Mutating a minibinder against an aldehyde-activating protein

The surface this binder covers is a largely hydrophobic patch of strands and loops, rich in methionine and proline, with a few charged and polar side chains among them. It belongs to the aldehyde-activating protein of Polymorphobacter arshaanensis, and a 91-residue minibinder lies across it using its first and third helices. Nothing here was measured: every structure and every effect comes from a structure prediction model.

Target sequence: MFAPRGGCVMTQTARCCCGDLTITIAGAPLMSAICHCDSCKRRTGSAFGWQVYVRDDDVVETIGAALVYQVPVTPPAARSFCARCGTTLFWKADIFPGMTGIAAGGFSDPPTPTMSASSSNRCVWLELPAGCHASP

Starting binder: GEDELDAFSPAIILLMDAFASGDPKEIEKALEEVEKKSSKFDEEYRKLILSTARRYFKYYLKKNSEKFPFDFDEESDKITWEDMIEFFRKQ

On the binder's first helix, L5, F8, I12, I13 and M16 cover target residues L30, M31, F96, M99 and M115, while D17 reaches toward the target's C-terminus. The third helix runs from Y45, beside the target's L30 and R55, past the loop around target P97, to Y59 at target T74 and P75. Each variant is compared with the best design so far, called the template, which is initially the starting binder.

The first variant, L48E, is computed to be strongly unfavorable. In the template, this third-helix leucine rests against the target's R55, G98 and M99. With glutamate there, the model cannot place the binder reliably. An acid might seem a natural partner for the target's arginine, but the cost of burying a charge beside glycine and methionine probably outweighs that attraction.

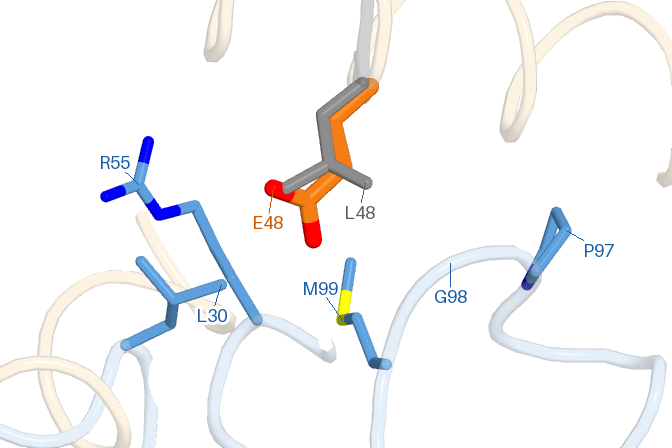
L48E laid onto the template's pose near target L30, R55, P97, G98 and M99, with the old side chain in gray, the new one in orange and target residues in blue. The close-ups each come from a single predicted structure, whose polar contacts are dashed; the discussion ignores those that don't recur across predictions.

With E2F, predicted affinity decreases. E2 sits in the binder's N-terminal loop and makes no lasting contact with the target, yet phenylalanine here leaves the binding mode uncertain. The contacts do not explain this result.

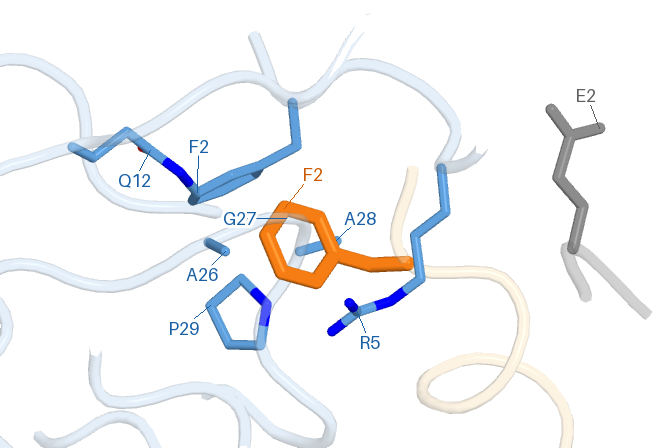
E2F overlaid on the template's pose, with target residues including R5, Q12 and A26 to P29.

Y59L is expected to reduce affinity sharply. The tyrosine, on the third helix, lies against T74 and P75 in a target loop, and the leucine variant has no dependable docked position. Aromatic rings stack well on proline, so a shorter, branched side chain may lack both the reach and the flat face this loop suits.

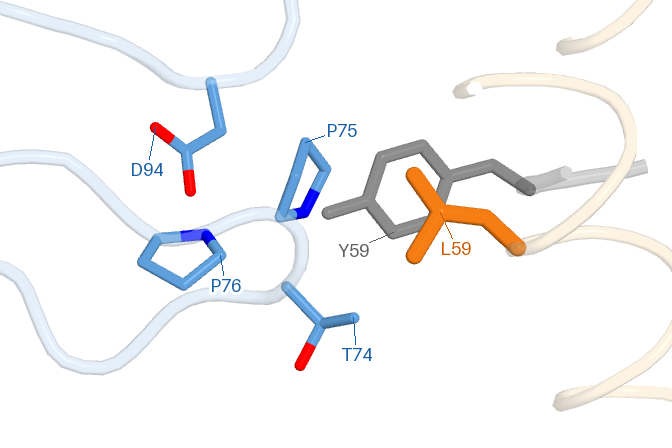
Y59L beside target T74, P75, P76 and D94.

Y56D, one helical turn back, is expected to hurt a great deal. Y56 leans on the target's I95, a pairing of nonpolar surfaces. Aspartate is short and prefers to stay hydrated, which likely makes it a poor cover for isoleucine, and the model no longer settles on a complex.

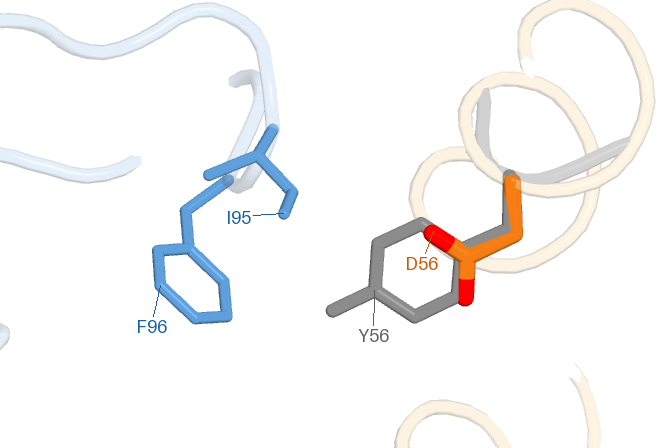
Y56D superimposed on the template's pose, next to target I95 and F96.

On the first helix, F8T brings a large decrease in predicted affinity. The phenylalanine spans the target's L30 and M99, whereas the threonine variant cannot be positioned with confidence. A small, partly polar residue probably leaves those hydrophobic side chains uncovered, and threonine is also a weak helix former.

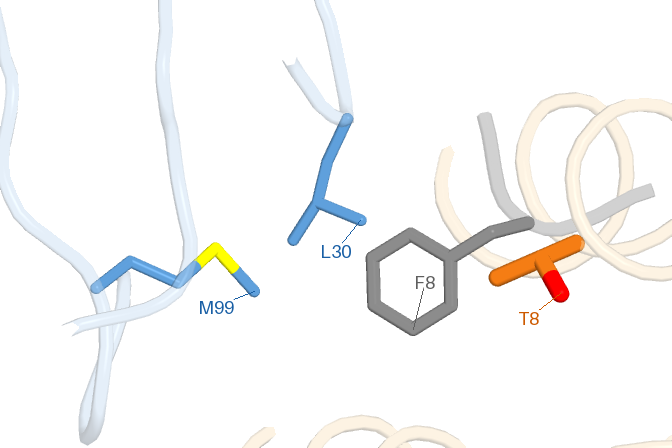
F8T on the template's pose, with target L30 and M99.

F8L is computed to be unfavorable, though less severely than threonine. Leucine keeps the hydrophobic character that suits target L30 and M99, but the binder's placement still becomes doubtful. This suggests that the size or shape of the ring matters along with its greasiness.

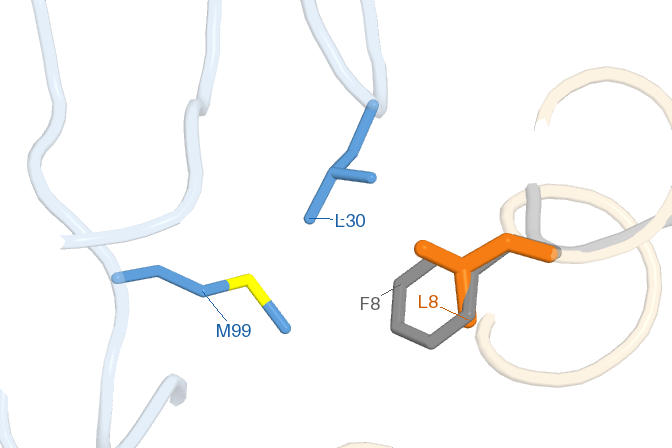
F8L laid over the template's pose beside target L30 and M99.

Predicted affinity also decreases with F8R, again by less than with threonine. No trustworthy pose emerges to show what replaces the ring's contacts with target L30 and M99. Arginine's long carbon chain might offer some of the coverage that leucine does, which would fit the smallest replacement faring worst. The template keeps F8.

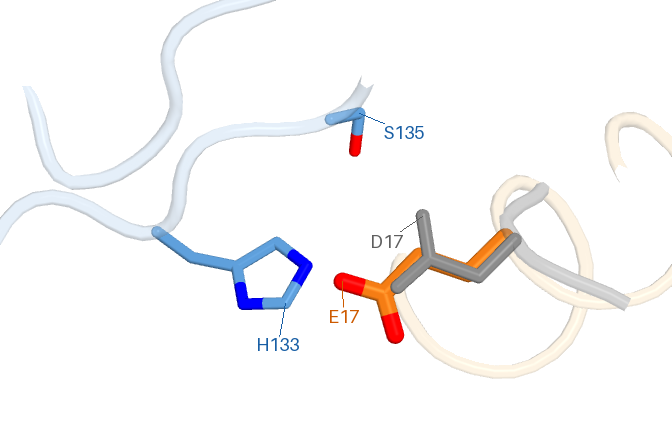
F8R overlaid on the template's pose, with target L30, M99, A130, G131 and C132.

The mutation D17E is expected to reduce affinity. From the first helix, D17 hydrogen bonds to the target's H133 and S135. Glutamate carries the same charge one methylene farther out, and even that change makes the modelled complex unreliable. Hydrogen bonds depend on distance and angle, so aspartate's length may be what fits here.

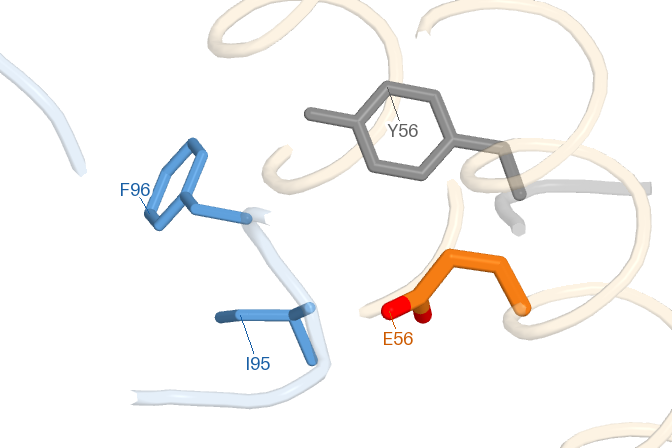
D17E on the template's pose, facing target H133 and S135.

Y56E is computed to be highly unfavorable. As with aspartate, the ring that covers target I95 is gone and the binder finds no clear seat. Glutamate's extra length brings no rescue, which points to the charge or the missing aromatic surface as the likely problem.

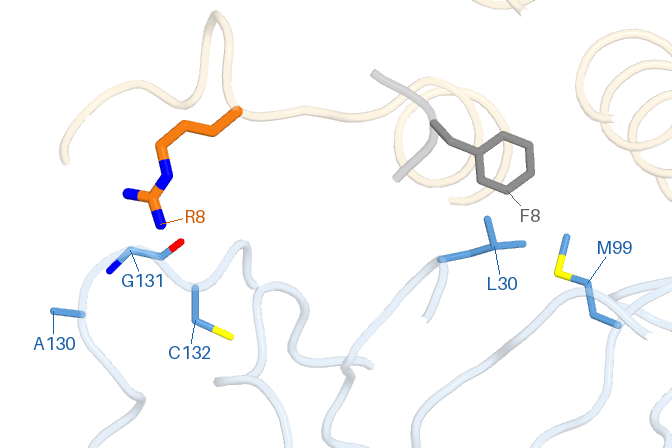
Y56E alongside target I95 and F96.

With D17P, predicted affinity falls steeply. Proline has no side-chain group to hydrogen bond with target H133 and S135, and the variant's docking is unresolved. It also lacks the backbone NH that a helix relies on, so distortion of the first helix may be why it does worse than glutamate.

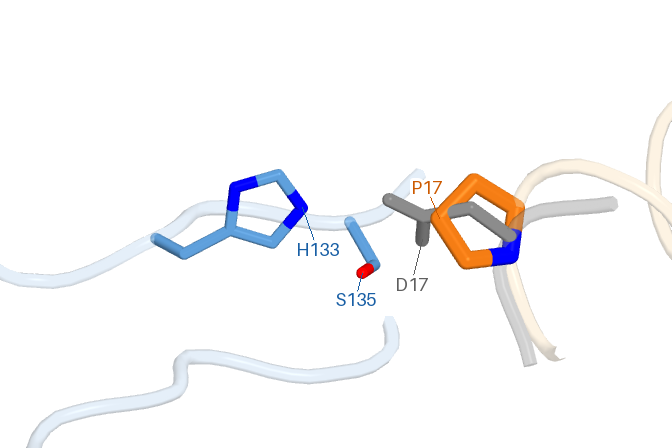
D17P superimposed on the template's pose near target H133 and S135.

D17T is expected to hurt, although less than proline. Threonine's hydroxyl could in principle take over a hydrogen bond to target H133 or S135, but the model offers no firm arrangement in which it does. Taken with glutamate, this suggests that the site prefers a short reach and a carboxylate together.

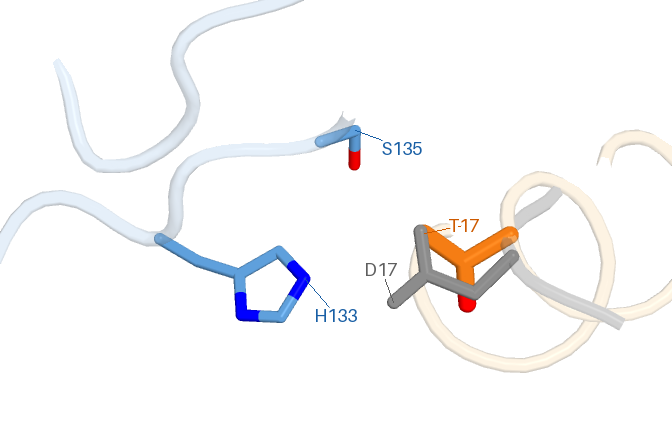
D17T laid onto the template's pose, with target H133 and S135.

With I13F, predicted affinity increases greatly. The first-helix isoleucine touches the target's M115 and H133; phenylalanine keeps M115 and trades H133 for A117 and S135. The larger ring plausibly fills the space over this target strand more completely.

The interface adjusts elsewhere too. Binder D17 nestles against target S135, and binder Y56 gains a hydrogen bond to the backbone of target I95. Binder E44 is no longer close to the like-charged target D57, while binder M16 gives up its contact with target M115. Some of the benefit may come from this wider reseating. The I13F design becomes the template.

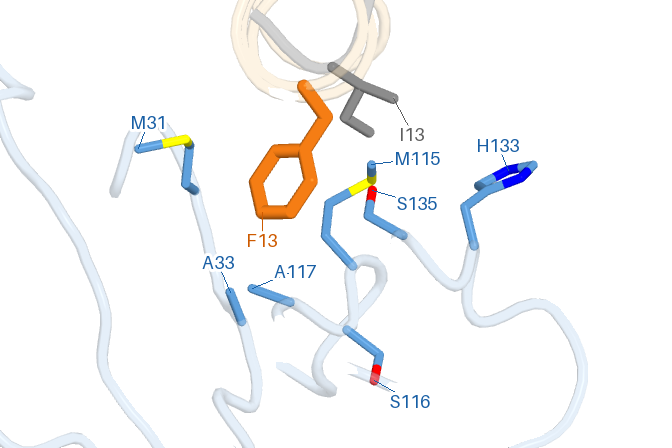
I13F among target M31, A33, M115, S116, A117, H133 and S135.

F13D, made on this new template, is computed to be very unfavorable. It swaps the ring lying on target M115, A117 and S135 for a small acid, and the binder loses its well-defined position. Methionine and alanine side chains probably offer nothing to repay stripping water from a carboxylate.

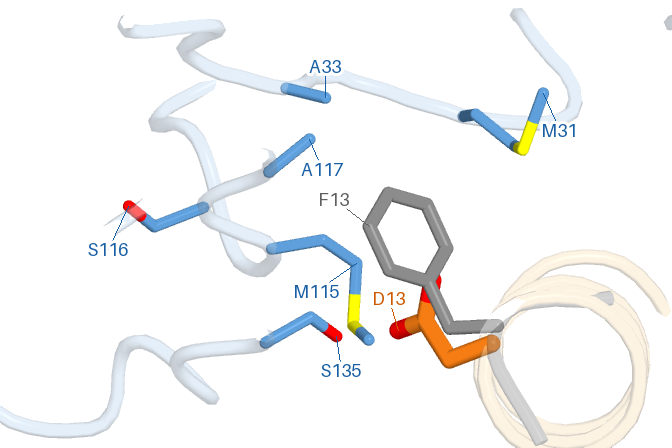
F13D on the template's pose, with target M31, A33, M115 to A117 and S135.

R55H, on the binder's third helix, is expected to reduce affinity. The arginine lies against target D94 and P97, hydrogen bonds to the D94 backbone and forms a salt bridge with its side chain. Histidine preserves the packing and the hydrogen bond but drops the salt bridge, a likely reason for the decline. Binder F13 also loses touch with target A117. A new contact from binder M16 to target I95 and a salt bridge from binder E44 to the target's own R55 do not make up the difference.

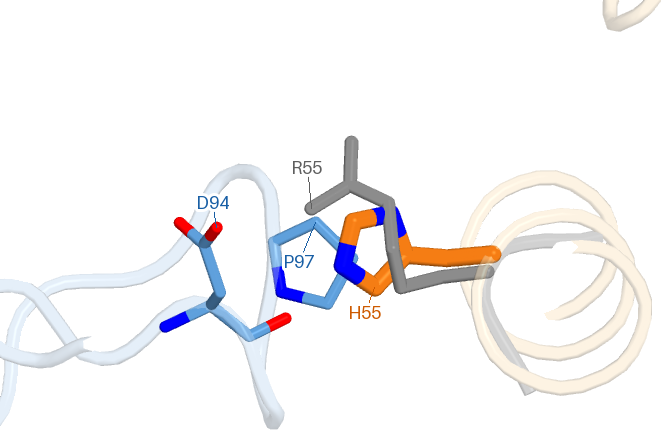
The binder's R55H mutation beside target D94 and P97.

Predicted affinity drops heavily with D17Y. In the current template, the aspartate sits against target S135 and hydrogen bonds to it; with tyrosine, no convincing complex forms in the model. A bulky, neutral ring departs from both the size and the charge that this position appears to prefer.

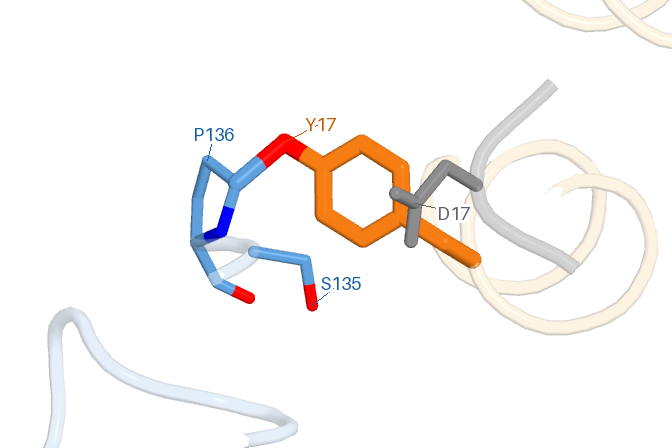
D17Y near target S135 and P136.

Y59D is expected to hurt badly. In this template, Y59 both rests on target T74 and P75 and hydrogen bonds to target D94. The aspartate variant cannot be placed with any certainty. Like leucine, it removes the ring and its hydroxyl, and it may additionally repel D94.

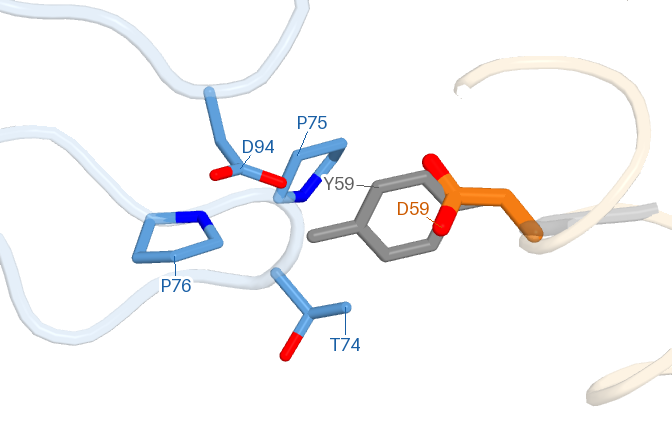
Y59D overlaid on the template's pose, with target T74, P75, P76 and D94.

F13L is computed to be strongly unfavorable. Leucine contacts target M115 and H133, as the original isoleucine does, and misses A117 and S135. The hydrogen bond from binder Y56 to the target's I95 backbone disappears, and binder E44 is again near target D57. This return toward the starting arrangement suggests that hydrophobicity alone cannot stand in for the ring.

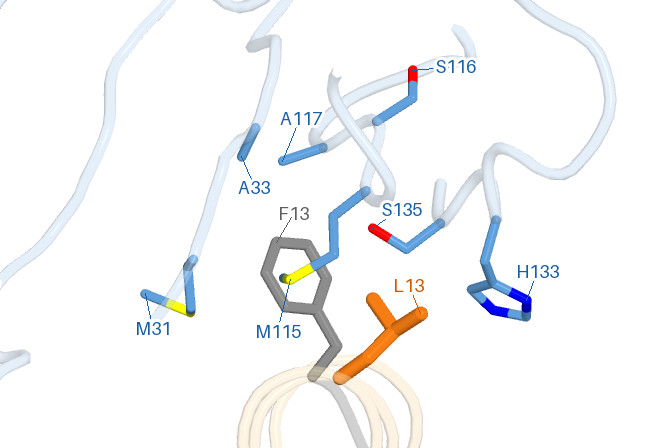
F13L surrounded by target M31, A33, M115 to A117, H133 and S135.

F13Q produces a large decrease in predicted affinity. Glutamine still reaches target M115 and S135 and adds a hydrogen bond to the serine, while binder E44 gains a salt bridge with target R55. However, the contact with target A117 is lost, as is binder Y56's hydrogen bond to target I95. The new polar interactions seem a poor exchange for a broad aromatic surface, and F13 stays.

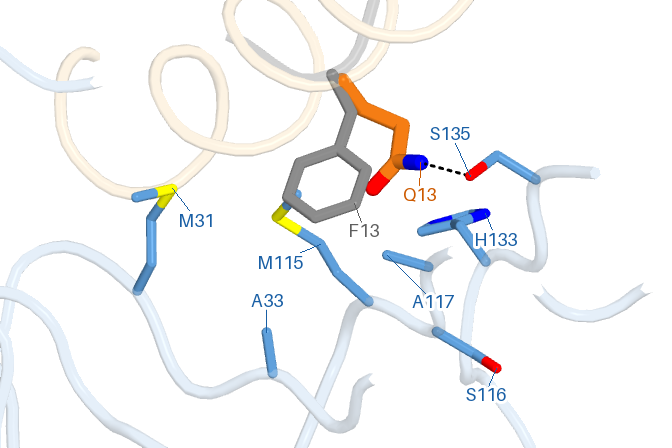
F13Q with target M31, A33, M115 to A117, H133 and S135.

Y45N is expected to enhance affinity. In the template, this third-helix tyrosine lies against target L30. Asparagine gives up that contact and hydrogen bonds to the target's R55, and the neighboring binder E44 forms a salt bridge with the same arginine. A small polar residue may simply suit this charged part of the surface better. The salt bridge also appears with R55H and F13Q, so it does not guarantee a gain by itself. Y45N is kept.

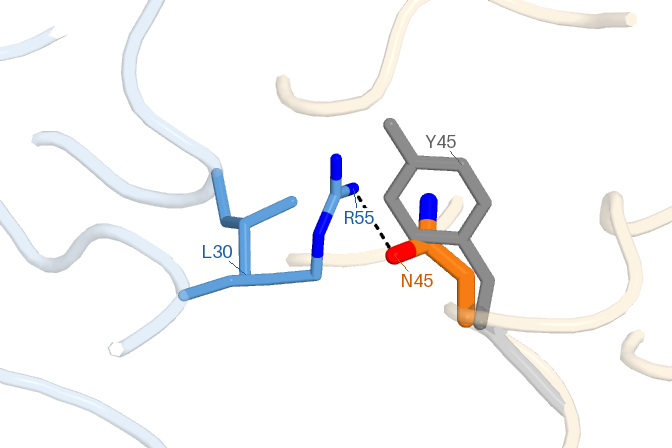
Y45N beside the target's L30 and R55.

The best design overall is I13F+Y45N, with a confidently modelled interface and a predicted affinity far above that of the starting binder.

Final binder: GEDELDAFSPAIFLLMDAFASGDPKEIEKALEEVEKKSSKFDEENRKLILSTARRYFKYYLKKNSEKFPFDFDEESDKITWEDMIEFFRKQ

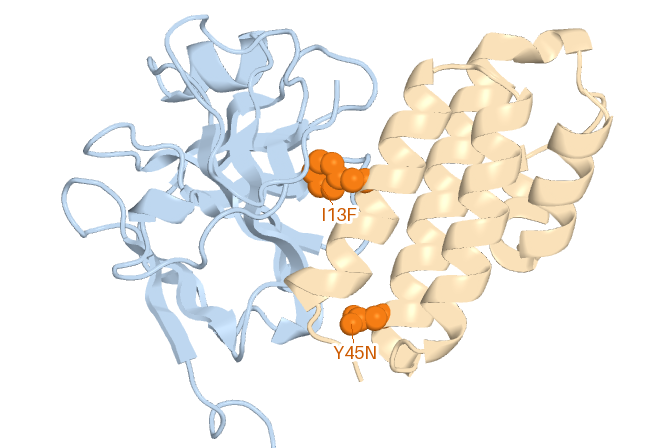
The whole final complex, with the target in pale blue, the binder in pale orange and the I13F+Y45N side chains as orange spheres.

The predictions favor a binder that covers this target's hydrophobic surface with large nonpolar side chains. On the first helix, that means phenylalanine at position 8 against target L30 and at position 13 against target M115 and A117. Binder I12 and M16 add contacts around target M31 and F96, though neither is tested by mutation. On the third helix, the preferred residues are leucine at 48 over target G98 and M99, and tyrosines at 56 and 59, which lie on target I95 and on T74 and P75 while hydrogen bonding to the I95 backbone and to D94, respectively.

Around those contacts, the predictions favor closely matched polar partners: a short acid at binder position 17 for target S135, arginine at 55 for target D94, and asparagine at 45, alongside E44, for target R55. They argue against acids at positions 13, 48, 56 and 59, against trading the rings at 8, 13 and 59 even for leucine, and against lengthening or neutralizing D17, above all with proline or a bulky ring.